Q: What surface of the target does this binder cover?

A: A mostly helical face of a HEPN domain-containing protein from Hymenobacter, where charged side chains surround small hydrophobic patches. The binder is an antibody Fv.

Q: Here is the target: MLKADHIRYWKETAESDWLAAHDLFRANRHLQCLFFAHLTIEKLSKAHWVQDNVDDHPPRTHNIIRLWTATQLVASADHENTAADLNRFQLEGRYPDYQQVVSQQATEQYTRSLLQEAESLRLWLLSKLP

And the starting Fv, numbered sequentially along each chain: VH: QVQLQESGPGLVKPSETLSLTCTVSGFSIGDDYWHWVRQAPGKGLEWLGVIYAEERTRYNTPFTSRLTISVDTSKNQFSLKLSSVTAADTAVYYCARTDDLFDVHWGQGTLVTVSS VL: EIVLTQSPDFQSVTPKEKVTITCRASQSVGHRLHWYQQKPDQSPKLLIKHATELESGIPSRFSGSGSGTDFTLTINSLEAEDAATYYCQQGLYVNWTFGQGTKLEIK

Folding the sequences together gives this model.
Amino acid sequence: MLKADHIRYWKETAESDWLAAHDLFRANRHLQCLFFAHLTIEKLSKAHWVQDNVDDHPPRTHNIIRLWTATQLVASADHENTAADLNRFQLEGRYPDYQQVVSQQATEQYTRSLLQEAESLRLWLLSKLP
Amino acid sequence: QVQLQESGPGLVKPSETLSLTCTVSGFSIGDDYWHWVRQAPGKGLEWLGVIYAEERTRYNTPFTSRLTISVDTSKNQFSLKLSSVTAADTAVYYCARTDDLFDVHWGQGTLVTVSS
Amino acid sequence: EIVLTQSPDFQSVTPKEKVTITCRASQSVGHRLHWYQQKPDQSPKLLIKHATELESGIPSRFSGSGSGTDFTLTINSLEAEDAATYYCQQGLYVNWTFGQGTKLEIK
């Protein structure tokens, strides 16, 4: 598999997750919406990692900011705060009481606002990929 | 229990470099966010900057030319250097930590006086 | 650059009264607005995060509201120990800005 195929894989699966995030928002499943919004940005960040590194297999981390440390991305403060906020919605392996706390924070208004910020970040990441 | 303690000289001469260290106990310095904040006597809080991901920094705009924040993981410390100080830099200096849940831990603060 | 403007700068209040402090941001900050209490010679203490979330261990007489540019901290039945300076702060993990502070004193 060529480097360009790996980058395309991450971009295409990120697009699928982005569509899922919007479907979940329309279904009023706000916590799950933000989980897929996080996955979208994580996957685009992994595409950048592959672009900027010799290896084609990015680290398995779910921390967007950690992925960016090994890339040429220079994010604005707004984009970094958005990414760090999204990291809170990485739910894999978290105990149920953690999910309960973040679920209470994920109101419709909160989710709509963070989803709009995630769209700005998503477009910025896409603009720097082939 | 996370504890942060500022240390350094309490008196610095004008035009010299203010140098402070924050010693962290209870946690290893890692993926968290490590801030410096100051408060001039009788004034409000002023954010100076942050270091994260071991070496990435962001500085408040007025300080970008004078401020350096660094980390020493072997000593579990992070540090502040502010060059070319004046009396306007007299303040209580705080270090602070935030994690991915926005839990904030503050140091006790240390007064630094800039005077001849 | 985001500027936070608090109102009032100072208020002298009677115990058991309701107190309202406002914070206005120069541009939208979403819900990333937090409130701190600072007593003399002490470090700031987080009261409210994400505009409305009461921090663990903070009395329920404190509450926060608002989003976007206009935010409010409310103390519903002031106690003597609530005499302090209160700050709003925007941002999460990078690029914090503080309001100028609101000092509350007991009459």

How are mutants judged?

A: Each is compared with its parent, the best design so far. Structures and outcomes alike are computed, not measured.

Q: True or false: heavy-chain Leu101→Ile costs some binding.

A: Leu101 rests against target Tyr98. True, predicted binding falls. The mutant has no reliable placement, so contacts cannot explain why.

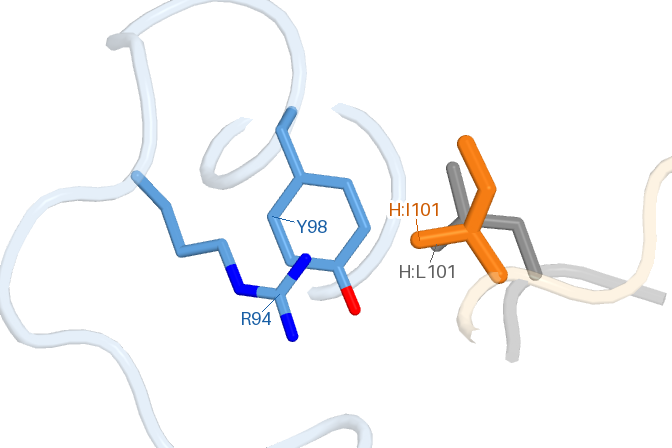
Heavy-chain Leu101→Ile, with the old side chain gray, the new one orange, and target Arg94 and Tyr98 blue. Each close-up shows one of several predicted models, with close polar atoms joined by dashes; the description keeps to bonds found in a majority of the models.

Q: With light-chain His31→Met, would the binder hold more firmly?

A: His31 touches target Gln109 and Tyr110. Yes, far more firmly in the prediction, and this becomes the parent. Methionine keeps both contacts and adds packing and a backbone hydrogen bond to target Ser113. Its flexible chain probably follows the helix better than a ring.

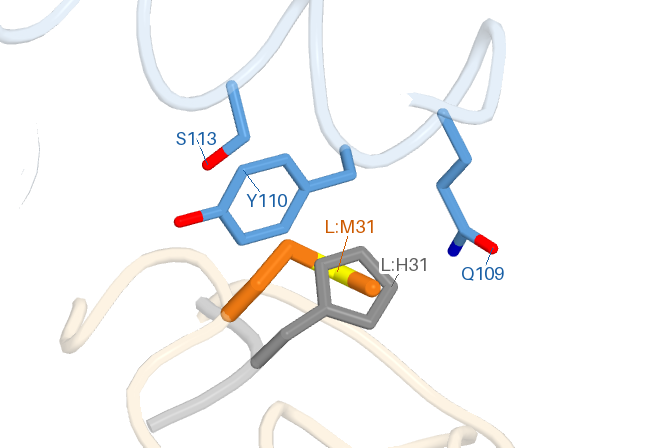
Light-chain His31→Met beside target Gln109, Tyr110 and Ser113.

Q: Tell me plainly whether heavy-chain Tyr33→Phe and Arg58→His with light-chain His50→Trp help or harm.

A: Tyr33 grazes target Ile65 and Ala84, Arg58 contacts target Ala75 and Ala77 and salt-bridges Glu80, and His50 meets target Tyr110. They harm predicted binding greatly. The pose shifts: His58 hardly reaches Glu80, Trp50 lies against target Arg88, and heavy-chain Asp100 loses its bridge to target Arg94. Lost charge and added bulk may both contribute.

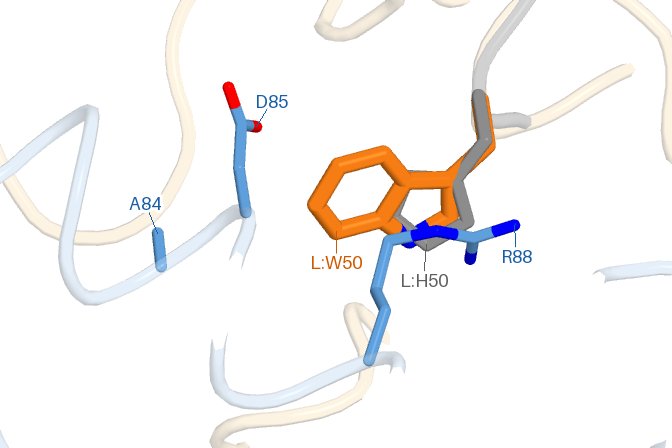
Light-chain His50→Trp near target Ala84, Asp85 and Arg88, with the parent laid onto the new pose.

Q: True or false: light-chain Met31→Phe weakens binding.

A: Met31 lies along target Gln109, Tyr110 and Ser113. True, as modelled. Phenylalanine touches the same residues, but the hydrogen bond to Ser113 disappears and light-chain His50 leaves Tyr110. Again, a rigid ring seems to fit less well.

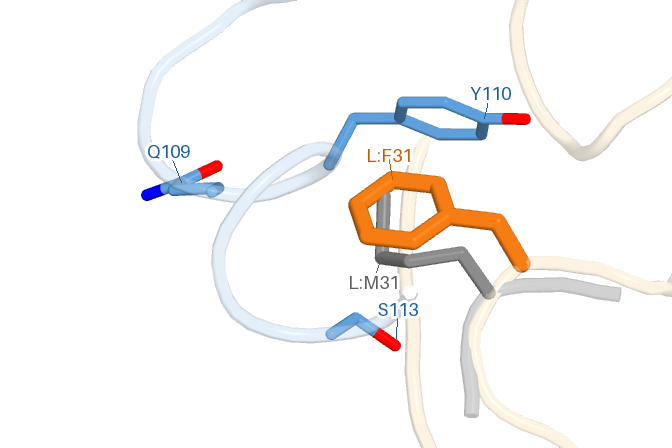
Light-chain Met31→Phe beside target Gln109, Tyr110 and Ser113.

Q: Would heavy-chain Asp100→Glu give a firmer hold?

A: Asp100 salt-bridges target Arg94. Yes, the predicted hold is firmer, and the substitution is kept. Glutamate retains the bridge and reaches target Tyr98, plausibly through its extra length. Bridges also form from heavy-chain Glu54 to target Arg66 and from light-chain Arg32 to target Asp85.

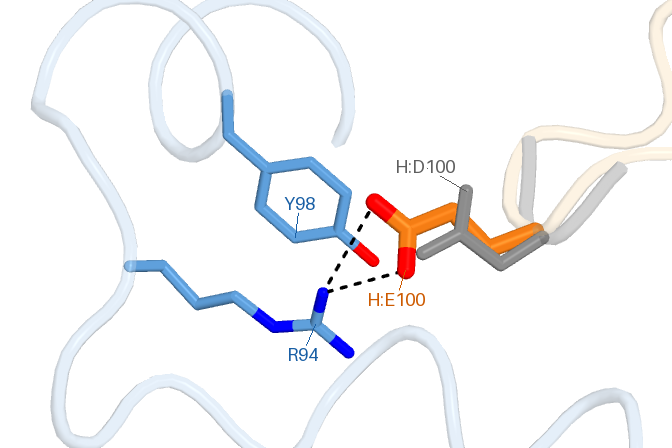
Heavy-chain Asp100→Glu with target Arg94 and Tyr98.

Q: Do heavy-chain Asp31→Ser and Glu100→Tyr with light-chain Arg32→Gln help or harm?

A: All three old residues form salt bridges with the target: Asp31 to Arg66, Glu100 to Arg94, and Arg32 to Asp85 and Glu117. The predicted harm is large, and no dependable pose emerges. Removing so much complementary charge is the likely cause.

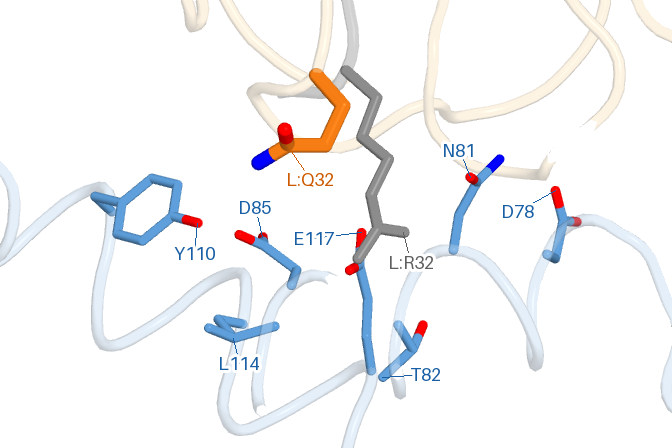
Light-chain Arg32→Gln laid onto the parent's pose, near target Asn81, Thr82, Asp85 and Glu117.

Q: True or false: heavy-chain Phe102→Gly with light-chain Arg32→Lys and Trp96→Ala loses binding.

A: Neither aromatic residue touches the target consistently; Arg32, besides its bridges, contacts target Asn81 and Thr82. False; predicted binding improves, and all three carry forward. Lys32 keeps Thr82 and Glu117 and pairs with target Asp78 instead of Asp85, which now hydrogen-bonds to light-chain His50. Gly102 brushes target Arg88, while Ala96 makes no lasting contact. Lysine may suit this acidic patch, but its share cannot be separated.

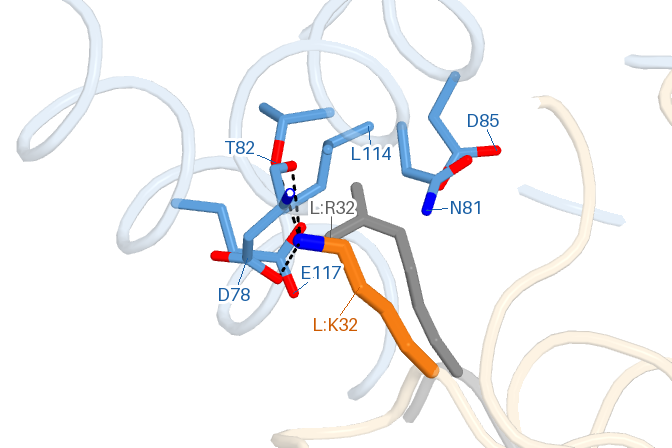
Light-chain Arg32→Lys among target Asp78, Thr82, Asp85 and Glu117.

Q: Would heavy-chain Gly30→Asn with light-chain Glu53→Asp and Tyr93→Thr tighten the grip?

A: Gly30 skims target Arg66, Glu53 engages target Arg88 and Gln105, and Tyr93 covers target Asn81, Ala84 and Asp85. No, the modelled grip loosens. Asn30 gains a backbone hydrogen bond to Arg66, but Asp53 loses the Arg88 salt bridge and Thr93 keeps only Ala84. The shorter light-chain residues probably lack reach.

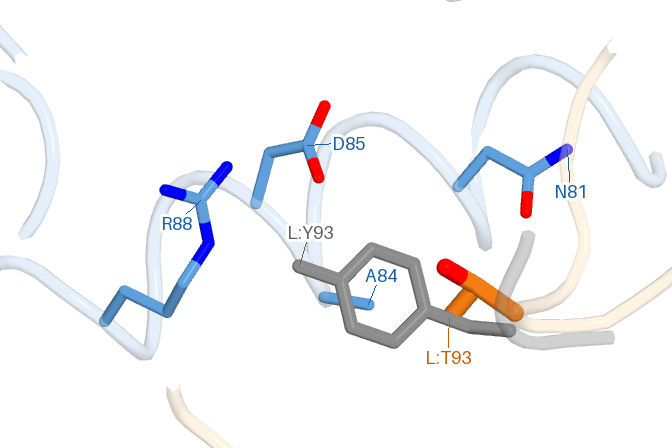
Light-chain Tyr93→Thr facing target Asn81, Ala84, Asp85 and Arg88.

Q: Plainly, does heavy-chain Leu101→Asp help or harm?

A: In this parent, Leu101 touches target Leu91 and Tyr95, with a backbone hydrogen bond to Arg88. It harms predicted binding severely, leaving the pose uncertain. Burying a charge among hydrophobic neighbours is probably costly, and the isoleucine result suggests shape matters too.

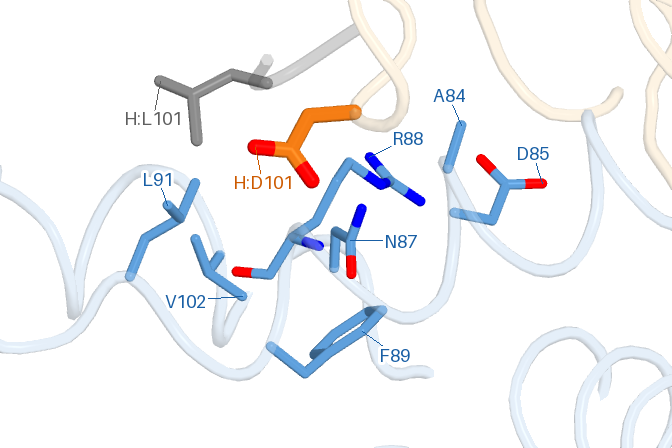
Heavy-chain Leu101→Asp laid onto the parent's pose, near target Asp85, Arg88 and Leu91.

Q: True or false: light-chain Asn95→Met sacrifices binding.

A: Asn95 hydrogen-bonds to target Asn81. False; predicted binding is about the same, and the parent stays. Methionine rests on target Ala77 instead, perhaps an even trade.

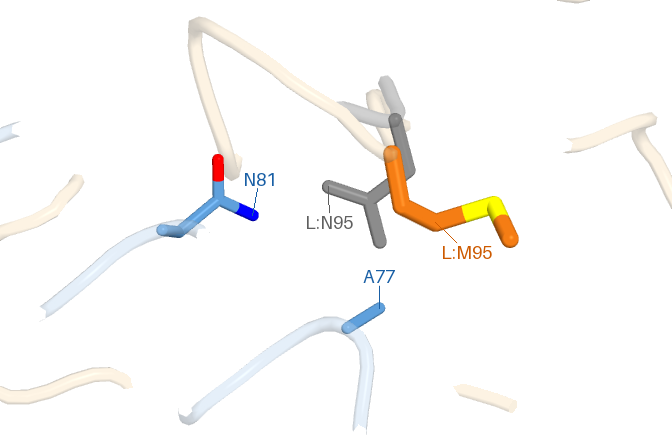
Light-chain Asn95→Met beside target Ala77 and Asn81.

Q: Would heavy-chain Tyr52→Trp and Arg56→Asn with light-chain Val94→Ile hold more firmly?

A: Tyr52 touches target Ile65 and hydrogen-bonds to Glu80, Arg56 touches target Thr69 and bridges Glu80, and Val94 meets target Ala77, Glu80 and Asn81. No, less firmly, by prediction. Ile94 preserves valine's contacts, whereas Trp52 and Asn56 only graze the target, suggesting that the lost bonds to Glu80 matter.

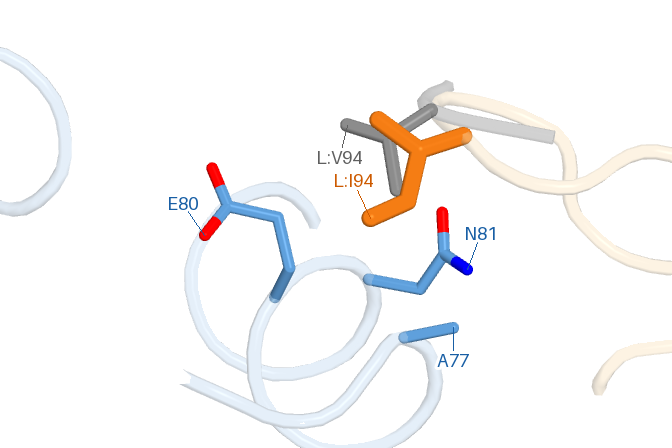
Light-chain Val94→Ile with target Ala77, Glu80 and Asn81.

Q: Help or harm: heavy-chain Arg56→Lys with light-chain Glu53→Tyr and Tyr93→Trp?

A: Arg56 bridges target Glu80, Glu53 bonds to target Arg88 and Gln105, and Tyr93 spans target Asn81, Ala84 and Asp85. Together they help predicted binding, giving the next parent. Lys56 keeps its bridge, Tyr53 lies against target Gln104 and Gln105, and Trp93 extends tyrosine's coverage to Arg88. Broader aromatic packing may outweigh the lost Arg88 bridge.

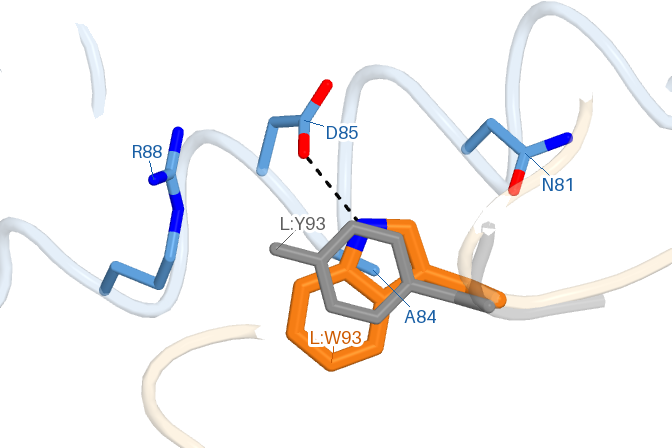
Light-chain Tyr93→Trp facing target Asn81, Ala84, Asp85 and Arg88.

Q: True or false: light-chain Tyr53→Phe costs binding.

A: Tyr53 sits on target Gln104 and Gln105. False; computed binding is retained, and the parent stands. Phenylalanine makes the same contacts, so the hydroxyl appears dispensable.

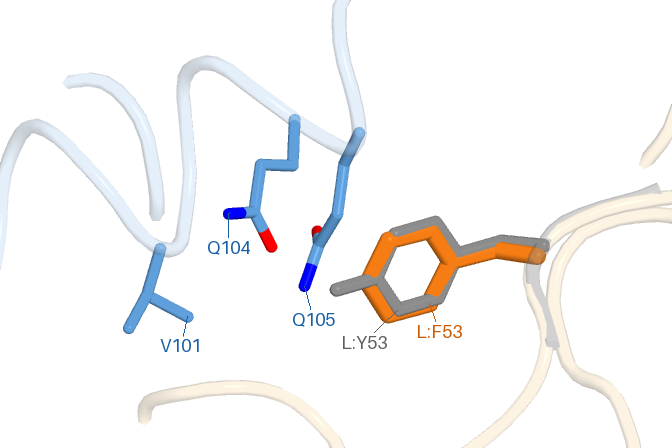
Light-chain Tyr53→Phe near target Val101, Gln104 and Gln105.

Q: Would heavy-chain Tyr52→Leu with light-chain Tyr53→Glu and Trp93→Tyr strengthen the hold?

A: Tyr52 contacts target Ile65 and Glu80, Tyr53 those target glutamines, and Trp93 the target helix from Asn81 to Arg88. No, the expected hold weakens. Both light-chain positions regain their earlier contacts, giving up packing against Gln104 and Arg88, while Leu52 scarcely reaches its neighbours. Less aromatic surface is a plausible reason.

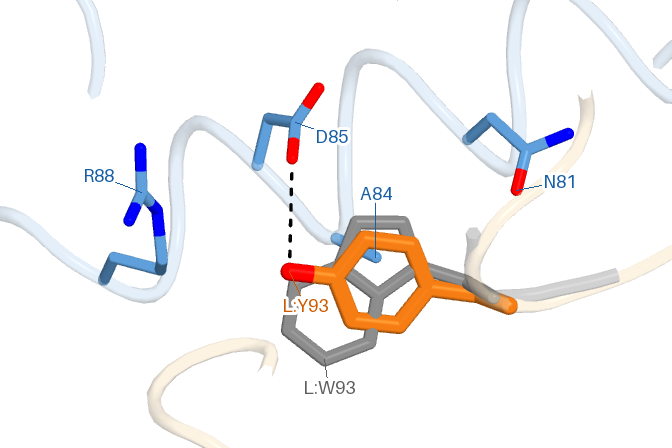
Light-chain Trp93→Tyr facing target Asn81, Ala84, Asp85 and Arg88.

Q: Do heavy-chain Tyr33→Phe and light-chain Gly30→Leu and Leu92→His help or harm?

A: The old residues only brush the target: Tyr33 at Ile65 and Ala84, Gly30 at Ser113 and Glu117, Leu92 at Asn81. Neither, really, in the prediction, so the parent remains. Phe33 settles against its neighbours, Leu30 meets target Gln116 and Glu117, and His92 stays marginal. Light-chain Met31 loses its hydrogen bond to Ser113, possibly offsetting the added packing.

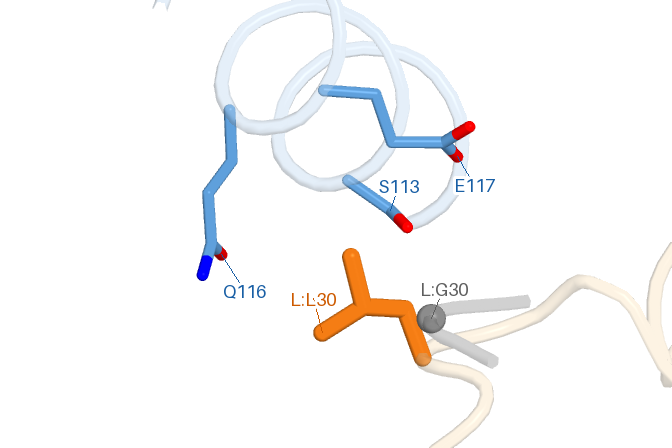
Light-chain Gly30→Leu beside target Ser113, Gln116 and Glu117.

Q: True or false: heavy-chain Tyr52→Phe and Arg58→Lys with light-chain Val94→Ser reduce binding.

A: Tyr52 and Arg58 both bond to target Glu80, while Arg58 and Val94 touch target Ala77. False; predicted binding is roughly unchanged, and the parent is kept. Phe52 still touches target Ile65, Lys58 bridges Glu80, and Ser94 keeps the backbone hydrogen bond to target Asn81. Several contacts vanish, including heavy-chain Lys56's bridge, and the structure does not explain why that costs so little.

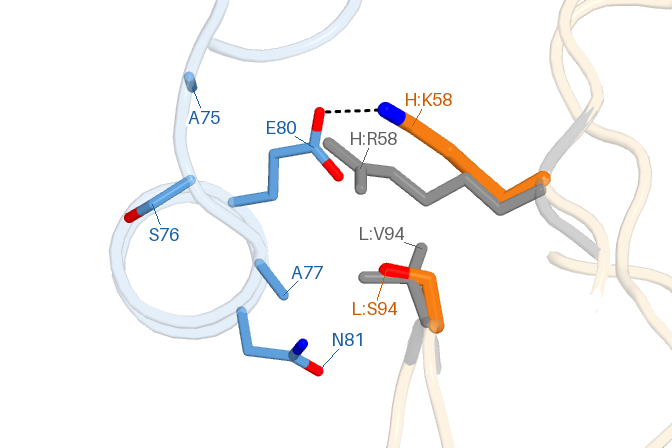
Heavy-chain Arg58→Lys and light-chain Val94→Ser near target Ala75, Ala77, Glu80 and Asn81.

Q: Which design ranks highest overall?

A: The current parent: VH: QVQLQESGPGLVKPSETLSLTCTVSGFSIGDDYWHWVRQAPGKGLEWLGVIYAEEKTRYNTPFTSRLTISVDTSKNQFSLKLSSVTAADTAVYYCARTDELGDVHWGQGTLVTVSS VL: EIVLTQSPDFQSVTPKEKVTITCRASQSVGMKLHWYQQKPDQSPKLLIKHATYLESGIPSRFSGSGSGTDFTLTINSLEAEDAATYYCQQGLWVNATFGQGTKLEIK

It carries heavy-chain Lys56, Glu100 and Gly102, and light-chain Met31, Lys32, Tyr53, Trp93 and Ala96. Its interface is confidently modelled, and its predicted binding is far better than the start's.

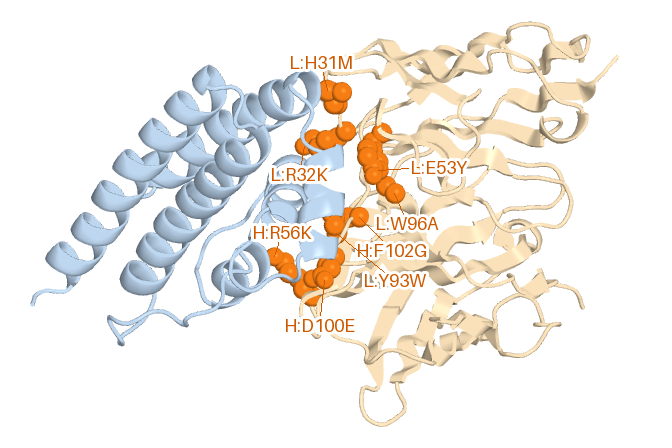
The whole final complex, with the target pale blue, the binder pale orange, and side chains that differ from the start as orange spheres.

Q: What does this target want from a binder?

A: The predictions favor matched charges: acidic heavy-chain residues 31 and 54 facing target Arg66, glutamate at heavy-chain 100 facing target Arg94, basic heavy-chain residues 56 and 58 near target Glu80, and lysine at light-chain 32 between target Asp78 and Glu117.

For packing, they favor methionine at light-chain 31 and leucine at heavy-chain 101, both supported by single substitutions. Aromatic rings at heavy-chain 52 (tyrosine or phenylalanine) and light-chain 53 and 93 also look useful, though that evidence comes mostly from combined changes. The predictions argue against rings at light-chain 31, isoleucine or aspartate at heavy-chain 101, shortening light-chain 53 and 93 together, and stripping several paired charges at once.